# Side-chain replacements in a minibinder against a DUF2442 protein

The starting design is a helical minibinder of 93 residues. Its target is a DUF2442 domain-containing protein from an unclassified Pseudoalteromonas, possibly a single domain of it.

Target sequence: MSELSVKSAEHKIGHILDIEFNDGHHECVDFSKFIFTNGHADYDKYKSISEFLKYEIIDGNLNWDDYRMLFPVDDLYHNKIVKNN

Starting binder sequence: SELERELEEIIDELAEAENEEEFERVINQKLLRLFDRIFKRLGLDMYDVKLNQEIRELIRKLKRVFKESEPEELKREFQEIFQEFLDKIREYQ

In silico complex, binder last:
């Protein structure tokens, strides 16, 4: 196991994903604070849960719509997603 | 510097990728990790709106060059694209 990466993700409720990493760690990450408070129109589509759930795991990264929205794996692992300033 | 050396290594790997799948793997497993480290040192996050838009445009340009340019031109074209990107990031400071 070389670099920390996302192995899988499971939808819980709302905008919460239970993310499993390649070291077996699980982290429940709530994306709602970021999605609803960032103020950027590009991310507004993900307020819809059905759109939010259309993510892919590409080479160990969570990826929405061909790099439209992504988060560093380290930030997911440590549950450090912050508001866009 | 160490970050510049790492970027040059990534550029080499992108230019030497045998197919789009290997190219994308280098982006996700090496380039984006390097960017996370660089941006955090600058007090920035990859999901900041303006920075996110620049990263997405950078990746789009890299993919276009990979598909359309001659193999012997790839390294030079990638270096130009990265230099333009880094110059833009400096303006965010």
């Amino acid at each position: 196991m070389s670099e920390l990466s996302v192995k899988s993700a499971e939808h819980k409720i709302g905008h919460i994903l239970d993310i499993e990493f390649n070291d077996g760690h699980h982290e429940c990450v709530d994306f709602s604070k970021f999605i609803f408070t960032n103020g950027h129109a590009d991310y507004d589509k993900y307020k819809s849960i059905s759109e939010f759930l259309k993510y892919e795991i590409i080479d160990g990264n969570l990826n929405w719509d061909d790099y439209r929205m992504l988060f560093p794996v380290d930030d997911l692992y440590h549950n450090k997603i912050v508001k866009n300033n | 510097s160490e970050l510049e050396r790492e970027l040059e290594e990534i550029i080499d790997e992108l230019a030497e990728a045998e197919n789009e799948e290997e190219f994308e793997r280098v982006i996700n497993q090496k380039l984006l990790r390097l960017f996370d480290r660089i941006f955090k040192r600058l007090g920035l996050d990859m999901y900041d709106v303006k920075l996110n838009q620049e990263i997405r445009e950078l990746i789009r340009k890299l993919k276009r060059v990979f598909k359309e340019s001659e193999p012997e031109e790839l390294k030079r074209e990638f270096q130009e694209i990265f230099q333009e990107f880094l110059d833009k990031i400096r303006e965010y400071q």

Every reported effect rests on a computed assessment of a predicted structure, so neither structures nor outcomes are measured.

The binder docks through helices 2 and 3 and their connecting loop. Its E24, I27, N28, L32, R56 and I59 surround target Y67, while its Y47 lies against target F34, F71, P72 and I81. Binder R25, R33, K40 and K63 form salt bridges with target D59, E3, D75 and D66, respectively.

Each trial makes replacements in the incumbent, the best design so far, and is compared with it.

## Trial 1: Y47V

Y47V is predicted to be harmless, and the incumbent stays. In the binder's loop, valine loses target P72 and I81 but keeps F34, F71 and the backbone hydrogen bond to Y43. The large ring appears dispensable.

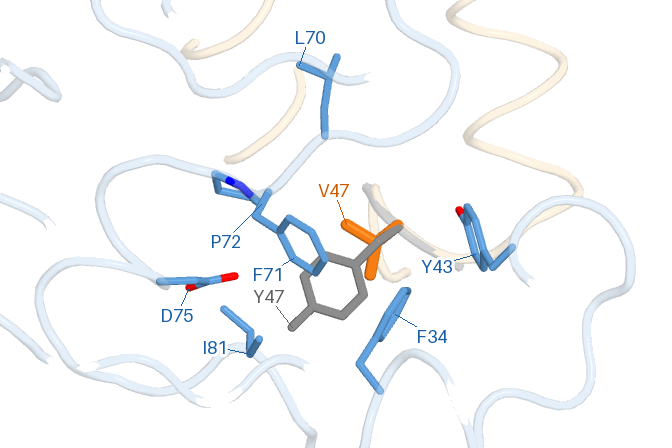
Y47V near target F34, Y43, F71, P72 and I81, with the old side chain gray, the new one orange and target residues blue. Each close-up shows one of several predicted models, with close polar atoms joined by dashes; the description keeps to bonds found in a majority of the models.

## Trial 2: K40Y/I59Y

K40Y/I59Y ranks far lower and is discarded. Binder K40 pairs with target D75 in the incumbent, and binder I59 rests on target Y67. The double tyrosine variant has no reliable placement, so its contacts cannot be read, and neither replacement can be singled out.

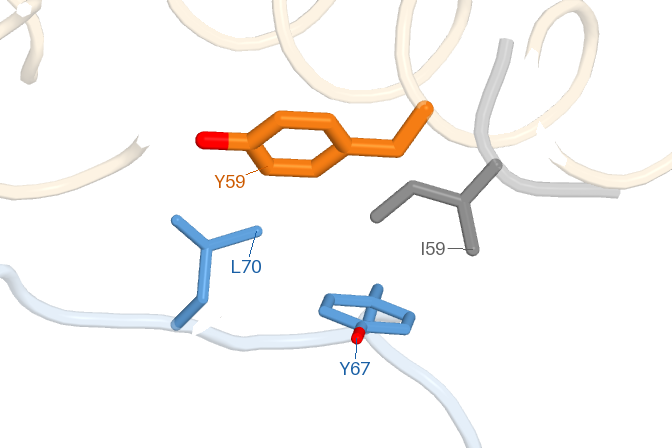
I59Y with target Y67 and L70.

## Trial 3: I59N

I59N brings a large predicted loss and is dropped. The polar asparagine on helix 3 only grazes target Y67, and binder E24 also loses its hold on that residue. The ring probably needs the nonpolar support that isoleucine supplies.

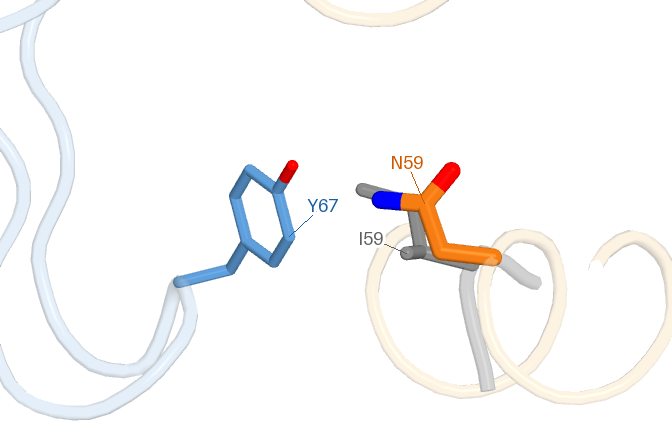
I59N beside target Y67.

## Trial 4: L32I/N52M

L32I/N52M comes out ahead in the prediction and becomes the incumbent. On helix 2, isoleucine keeps target Y67 and adds L70. On helix 3, methionine trades asparagine's hydrogen bonds to target Y43 and the R68 backbone for packing against Y43, M69 and L70. Better burial of this hydrophobic patch is a plausible cause, though the credit belongs to the pair.

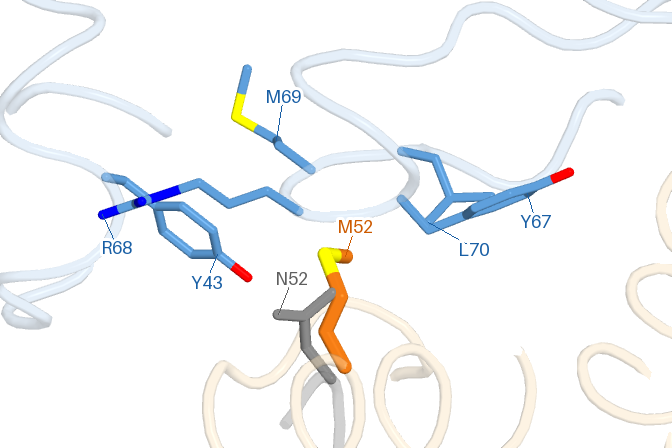
N52M among target Y43, R68, M69 and L70.

## Trial 5: D36W

With D36W, predicted affinity decreases, and the aspartate is retained. Tryptophan on helix 2 keeps target P72, adds F71 and removes a negative charge near D75. However, binder K40 loses its salt bridge to target D75, so the bulky ring may disturb its surroundings.

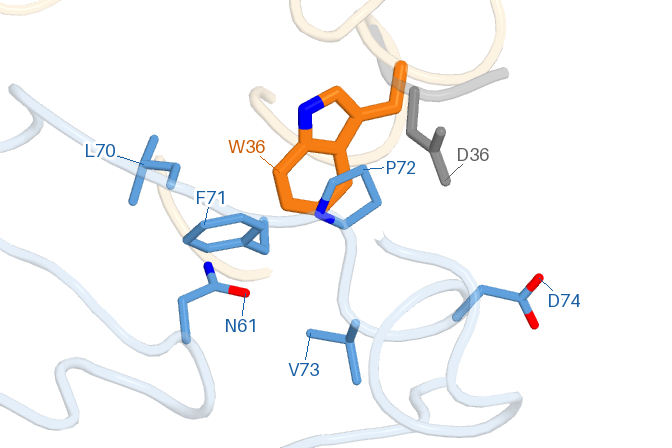
D36W near target F71 and P72.

## Trial 6: F23L

F23L ranks about level and is not adopted. Neither side chain at this helix 2 position makes lasting contact with the target, which fits the neutral result.

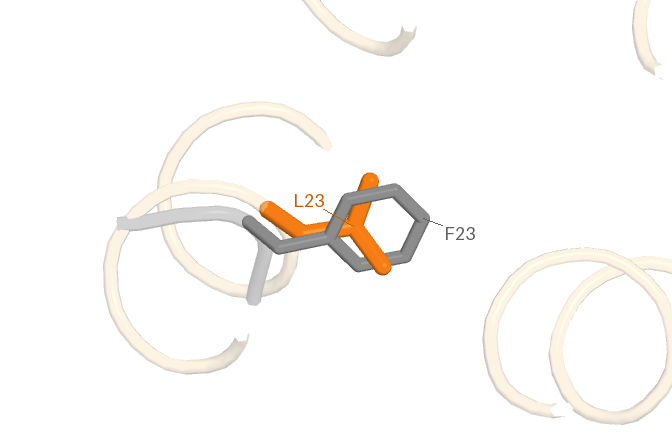
F23L, with no target residue close enough to draw.

## Trial 7: V49P

V49P is predicted to be harmless, leaving the incumbent in place. Proline keeps valine's contacts with target H40 and Y43 and adds N38. It is similarly compact and nonpolar, and the beginning of a helix, here helix 3, often tolerates it.

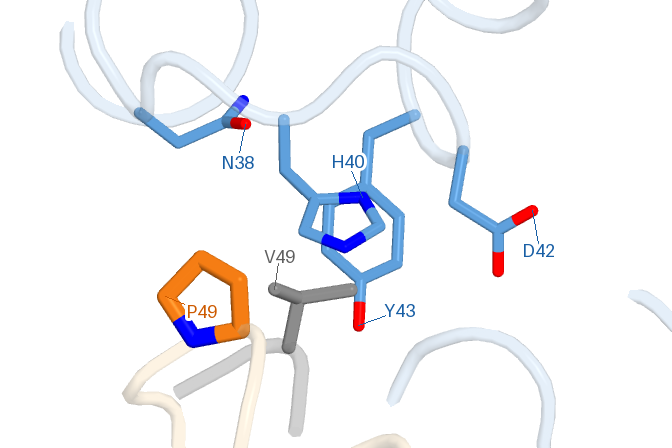
V49P beside target N38, H40 and Y43.

## Trial 8: K40D

K40D leaves predicted affinity about the same and is not kept. Lysine on helix 2 bridges to target D74 and D75, whereas aspartate pairs with target K83, as binder D36 now does too. This edge seems to offer a partner for either charge.

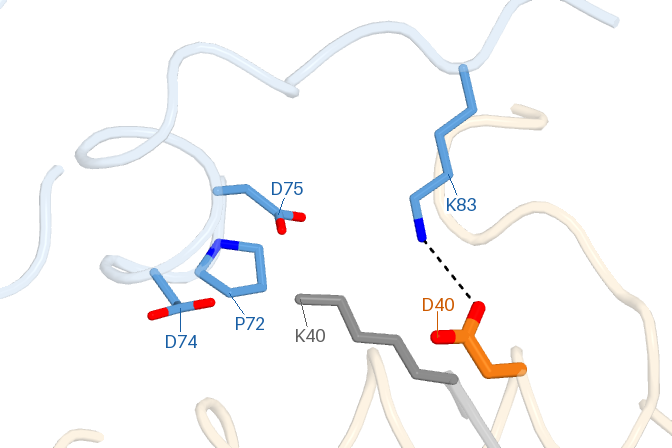
K40D with target D74, D75 and K83.

## Trial 9: V49P/R56K

V49P/R56K comes out behind in the prediction and is set aside. Proline contacts target H40, D42 and Y43. On helix 3, lysine keeps target Y67 but exchanges arginine's contact with R68 for bonds to D66. Binder E24 loses its hydrogen bond to target Y67, and binder I27 its packing there. That may explain the loss, without showing which replacement causes it.

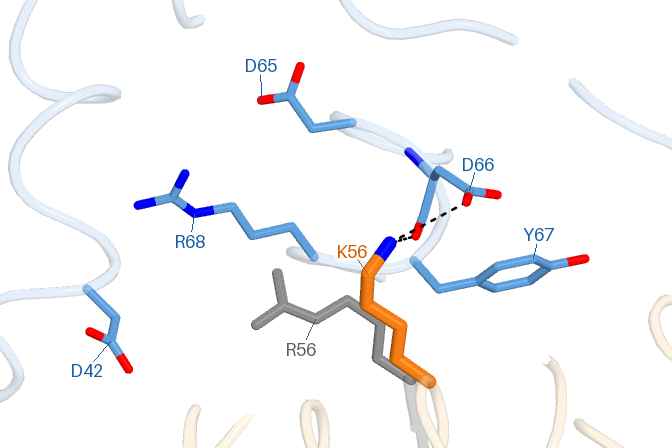
R56K near target D66, Y67 and R68.

## Trial 10: I27M

I27M ranks much lower and is rejected. Both side chains on helix 2 touch target Y67, and little else shifts, so the contacts do not explain a loss this large. Isoleucine's stiffer, branched shape may matter.

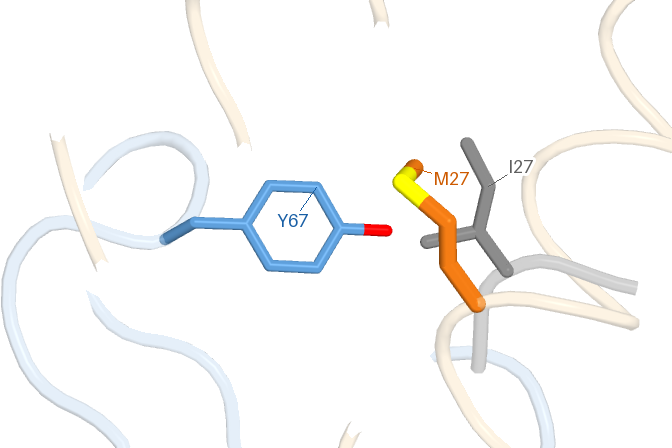
I27M against target Y67.

## Trial 11: R56K

R56K alone gives a predicted gain and joins the incumbent. Lysine still packs against target Y67 and R68, but forms a salt bridge with D42, and arginine's close like-charge approach to R68 disappears. Better charge pairing is a likely explanation. Alongside P49, the same lysine pairs with target D66 instead and the design ranks lower, so its benefit appears to depend on context.

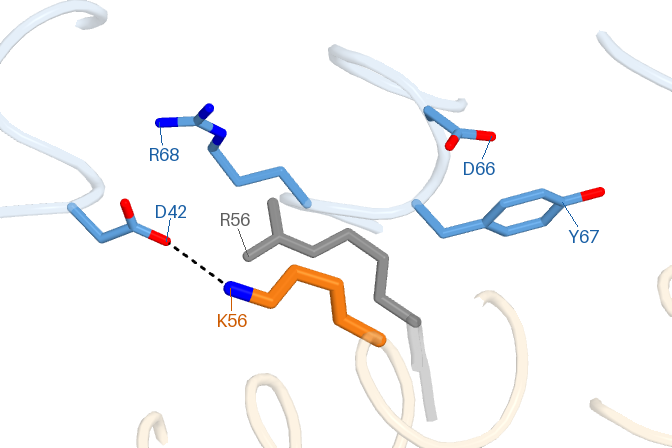
R56K among target D42, D66, Y67 and R68.

## Trial 12: K63L

K63L is predicted to be very harmful, so lysine stays. Leucine on helix 3 cannot form the salt bridge to target D66 and finds no other stable contact. Binder E24 also loses target Y67, suggesting that the bridge helps secure this whole loop of the target.

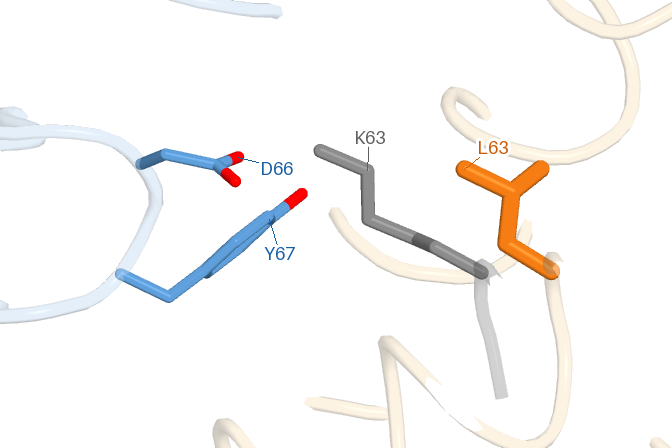
K63L near target D66 and Y67.

## Trial 13: I32Y

Predicted affinity decreases sharply with I32Y, which is not retained. Tyrosine reaches target Y67 as well as L70, the residue isoleucine touches in the incumbent. But the binder shifts, and its E24 loses target Y67. The ring is probably too bulky for a space that accepts leucine or isoleucine.

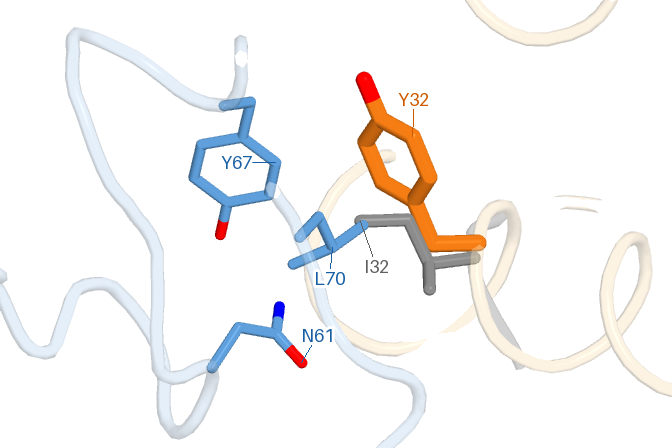
I32Y with target N61, Y67 and L70.

## Trial 14: I32M/R33Q

I32M/R33Q falls far behind in the prediction, and the incumbent stands. Methionine only brushes target N61 and L70, giving up isoleucine's packing on the latter. Glutamine hydrogen-bonds to target E3, replacing arginine's packing there and its bond to the L4 backbone. Either change on helix 2 could be responsible.

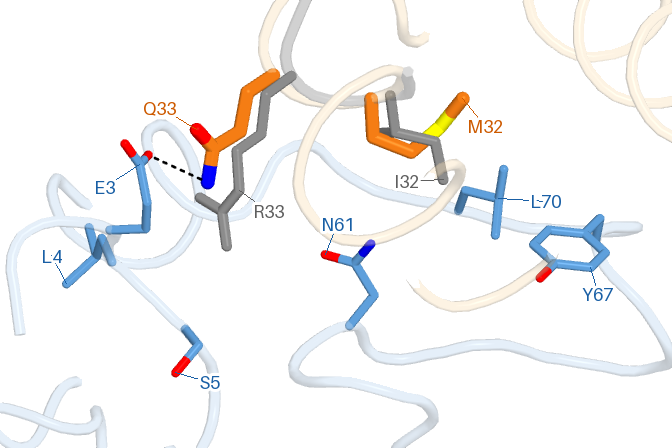
I32M/R33Q near target E3, L4, N61 and L70.

## Trial 15: Q53V

Q53V makes no clear predicted difference and is not carried forward. Valine on helix 3 touches target H40 and Y43 but lacks glutamine's hydrogen bonds to D42 and Y43. Binder K56 also loses its bridge to target D42, so that bridge is probably not the whole reason for lysine's benefit.

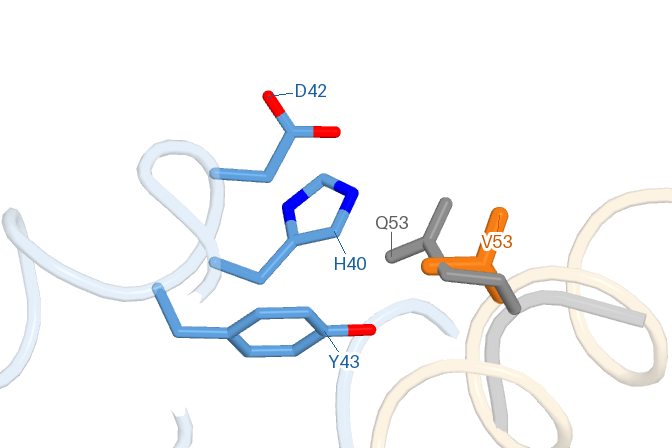
Q53V beside target H40, D42 and Y43.

## Trial 16: V49E

V49E produces a large predicted loss and is discarded. Valine in the incumbent touches target F34, N38, H40 and Y43, while glutamate keeps only H40. Binder M52 also loses target M69 and F71. Since proline alone is tolerated, a longer, charged side chain seems ill suited to this aromatic patch.

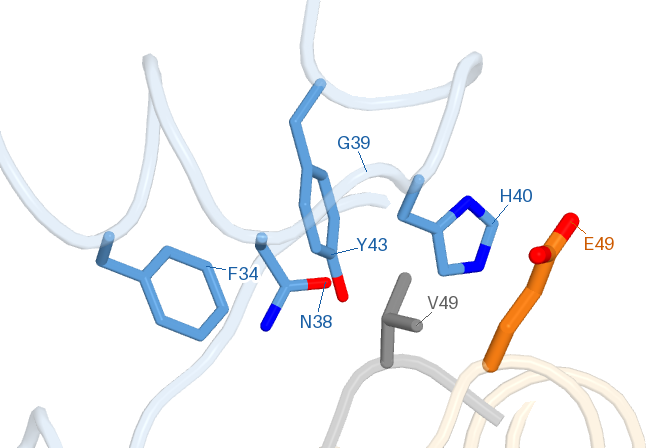
V49E among target F34, N38, H40 and Y43.

## Trial 17: N28Q/M52Y

N28Q/M52Y ranks well below the incumbent and is dropped. Glutamine on helix 2 preserves asparagine's contacts with target I58, D59, N61 and Y67. Tyrosine keeps target Y43 and bonds to the L70 backbone, but loses methionine's packing on F34, M69 and F71. This casts suspicion on the rigid tyrosine, although neither replacement is tested alone.

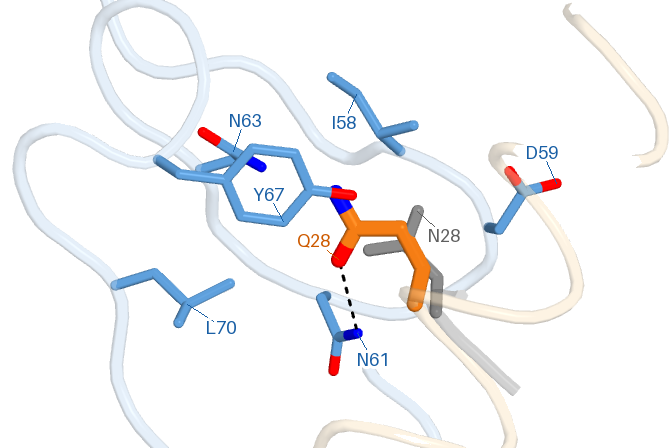
N28Q with target I58, D59, N61 and Y67.

## Trial 18: R25L/R60E

R25L/R60E is predicted to be strongly harmful and is not kept. Leucine on helix 2 still touches target D59, but the backbone hydrogen bond to it is lost. On helix 3, arginine bonds to the backbone of target D65 and D66 and pairs with the D66 side chain, whereas glutamate makes no lasting contact. Repulsion from these acids is plausible, but the two effects cannot be separated.

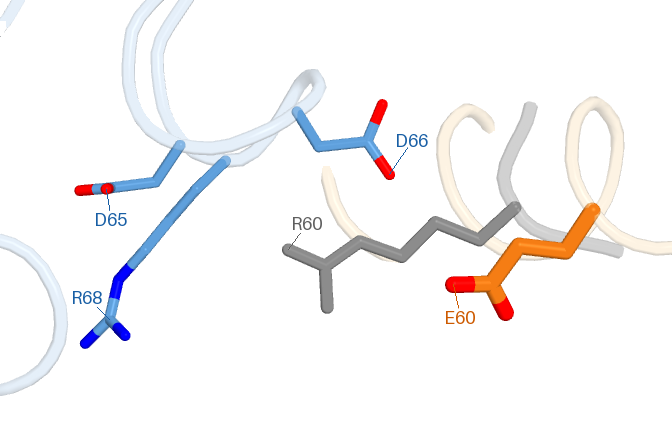
R60E near target D65, D66 and R68.

## Trial 19: F39L

With F39L the predicted ranking holds steady, and the incumbent remains. Neither residue on helix 2 consistently touches the target, so the interface has little to lose.

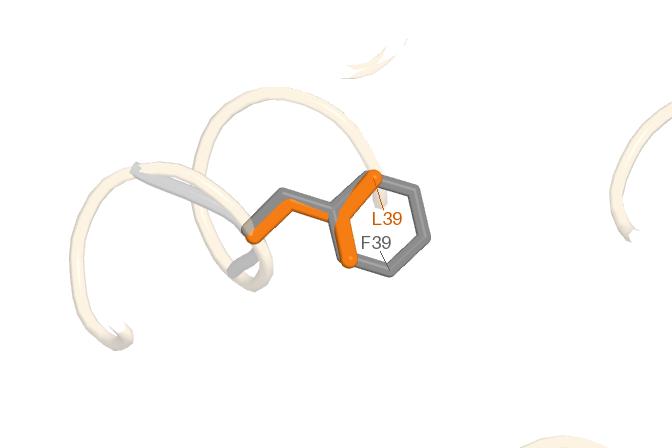
F39L, with no target residue near enough to show.

## The final design

The best design carries L32I/N52M/R56K. It ranks far higher than the start, and its interface is predicted with confidence.

Final binder sequence: SELERELEEIIDELAEAENEEEFERVINQKLIRLFDRIFKRLGLDMYDVKLMQEIKELIRKLKRVFKESEPEELKREFQEIFQEFLDKIREYQ

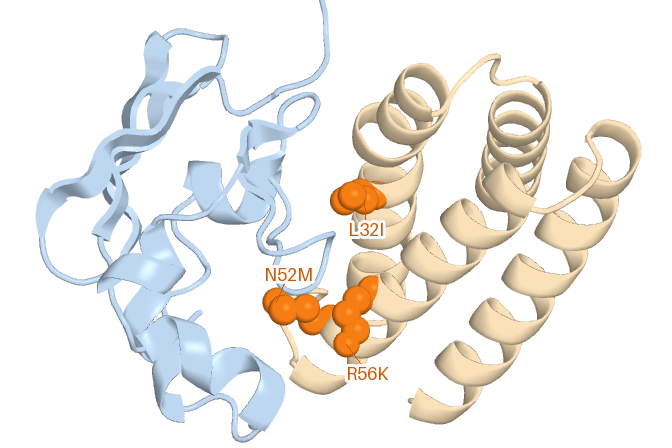
The final complex, with the target pale blue, the binder pale orange and side chains that differ from the start as orange spheres.

## What the target wants from a binder

The predictions favor close support for target Y67, with isoleucines at binder positions 27 and 59 and hydrogen bonds from binder E24 and N28. Several large losses coincide with E24 leaving that ring.

They also favor modestly sized nonpolar side chains on the hydrophobic patch: binder I32 on target L70, binder M52 on target F34, Y43, M69 and F71, and a compact valine at binder position 49. I32 and M52 are supported as a pair.

Positive charge is favored near the target's acids, with binder K63 at target D66 and binder K56 near target D42. Binder R60 also pairs with target D66, on less direct evidence. Binder positions 23, 39, 40, 47 and 53 each tolerate the single replacement tried.

The modelled results argue against bulky aromatics at binder positions 32 and 36, methionine at 27, glutamate at 49, asparagine at 59, loss of the charge at 63, and combining P49 with K56.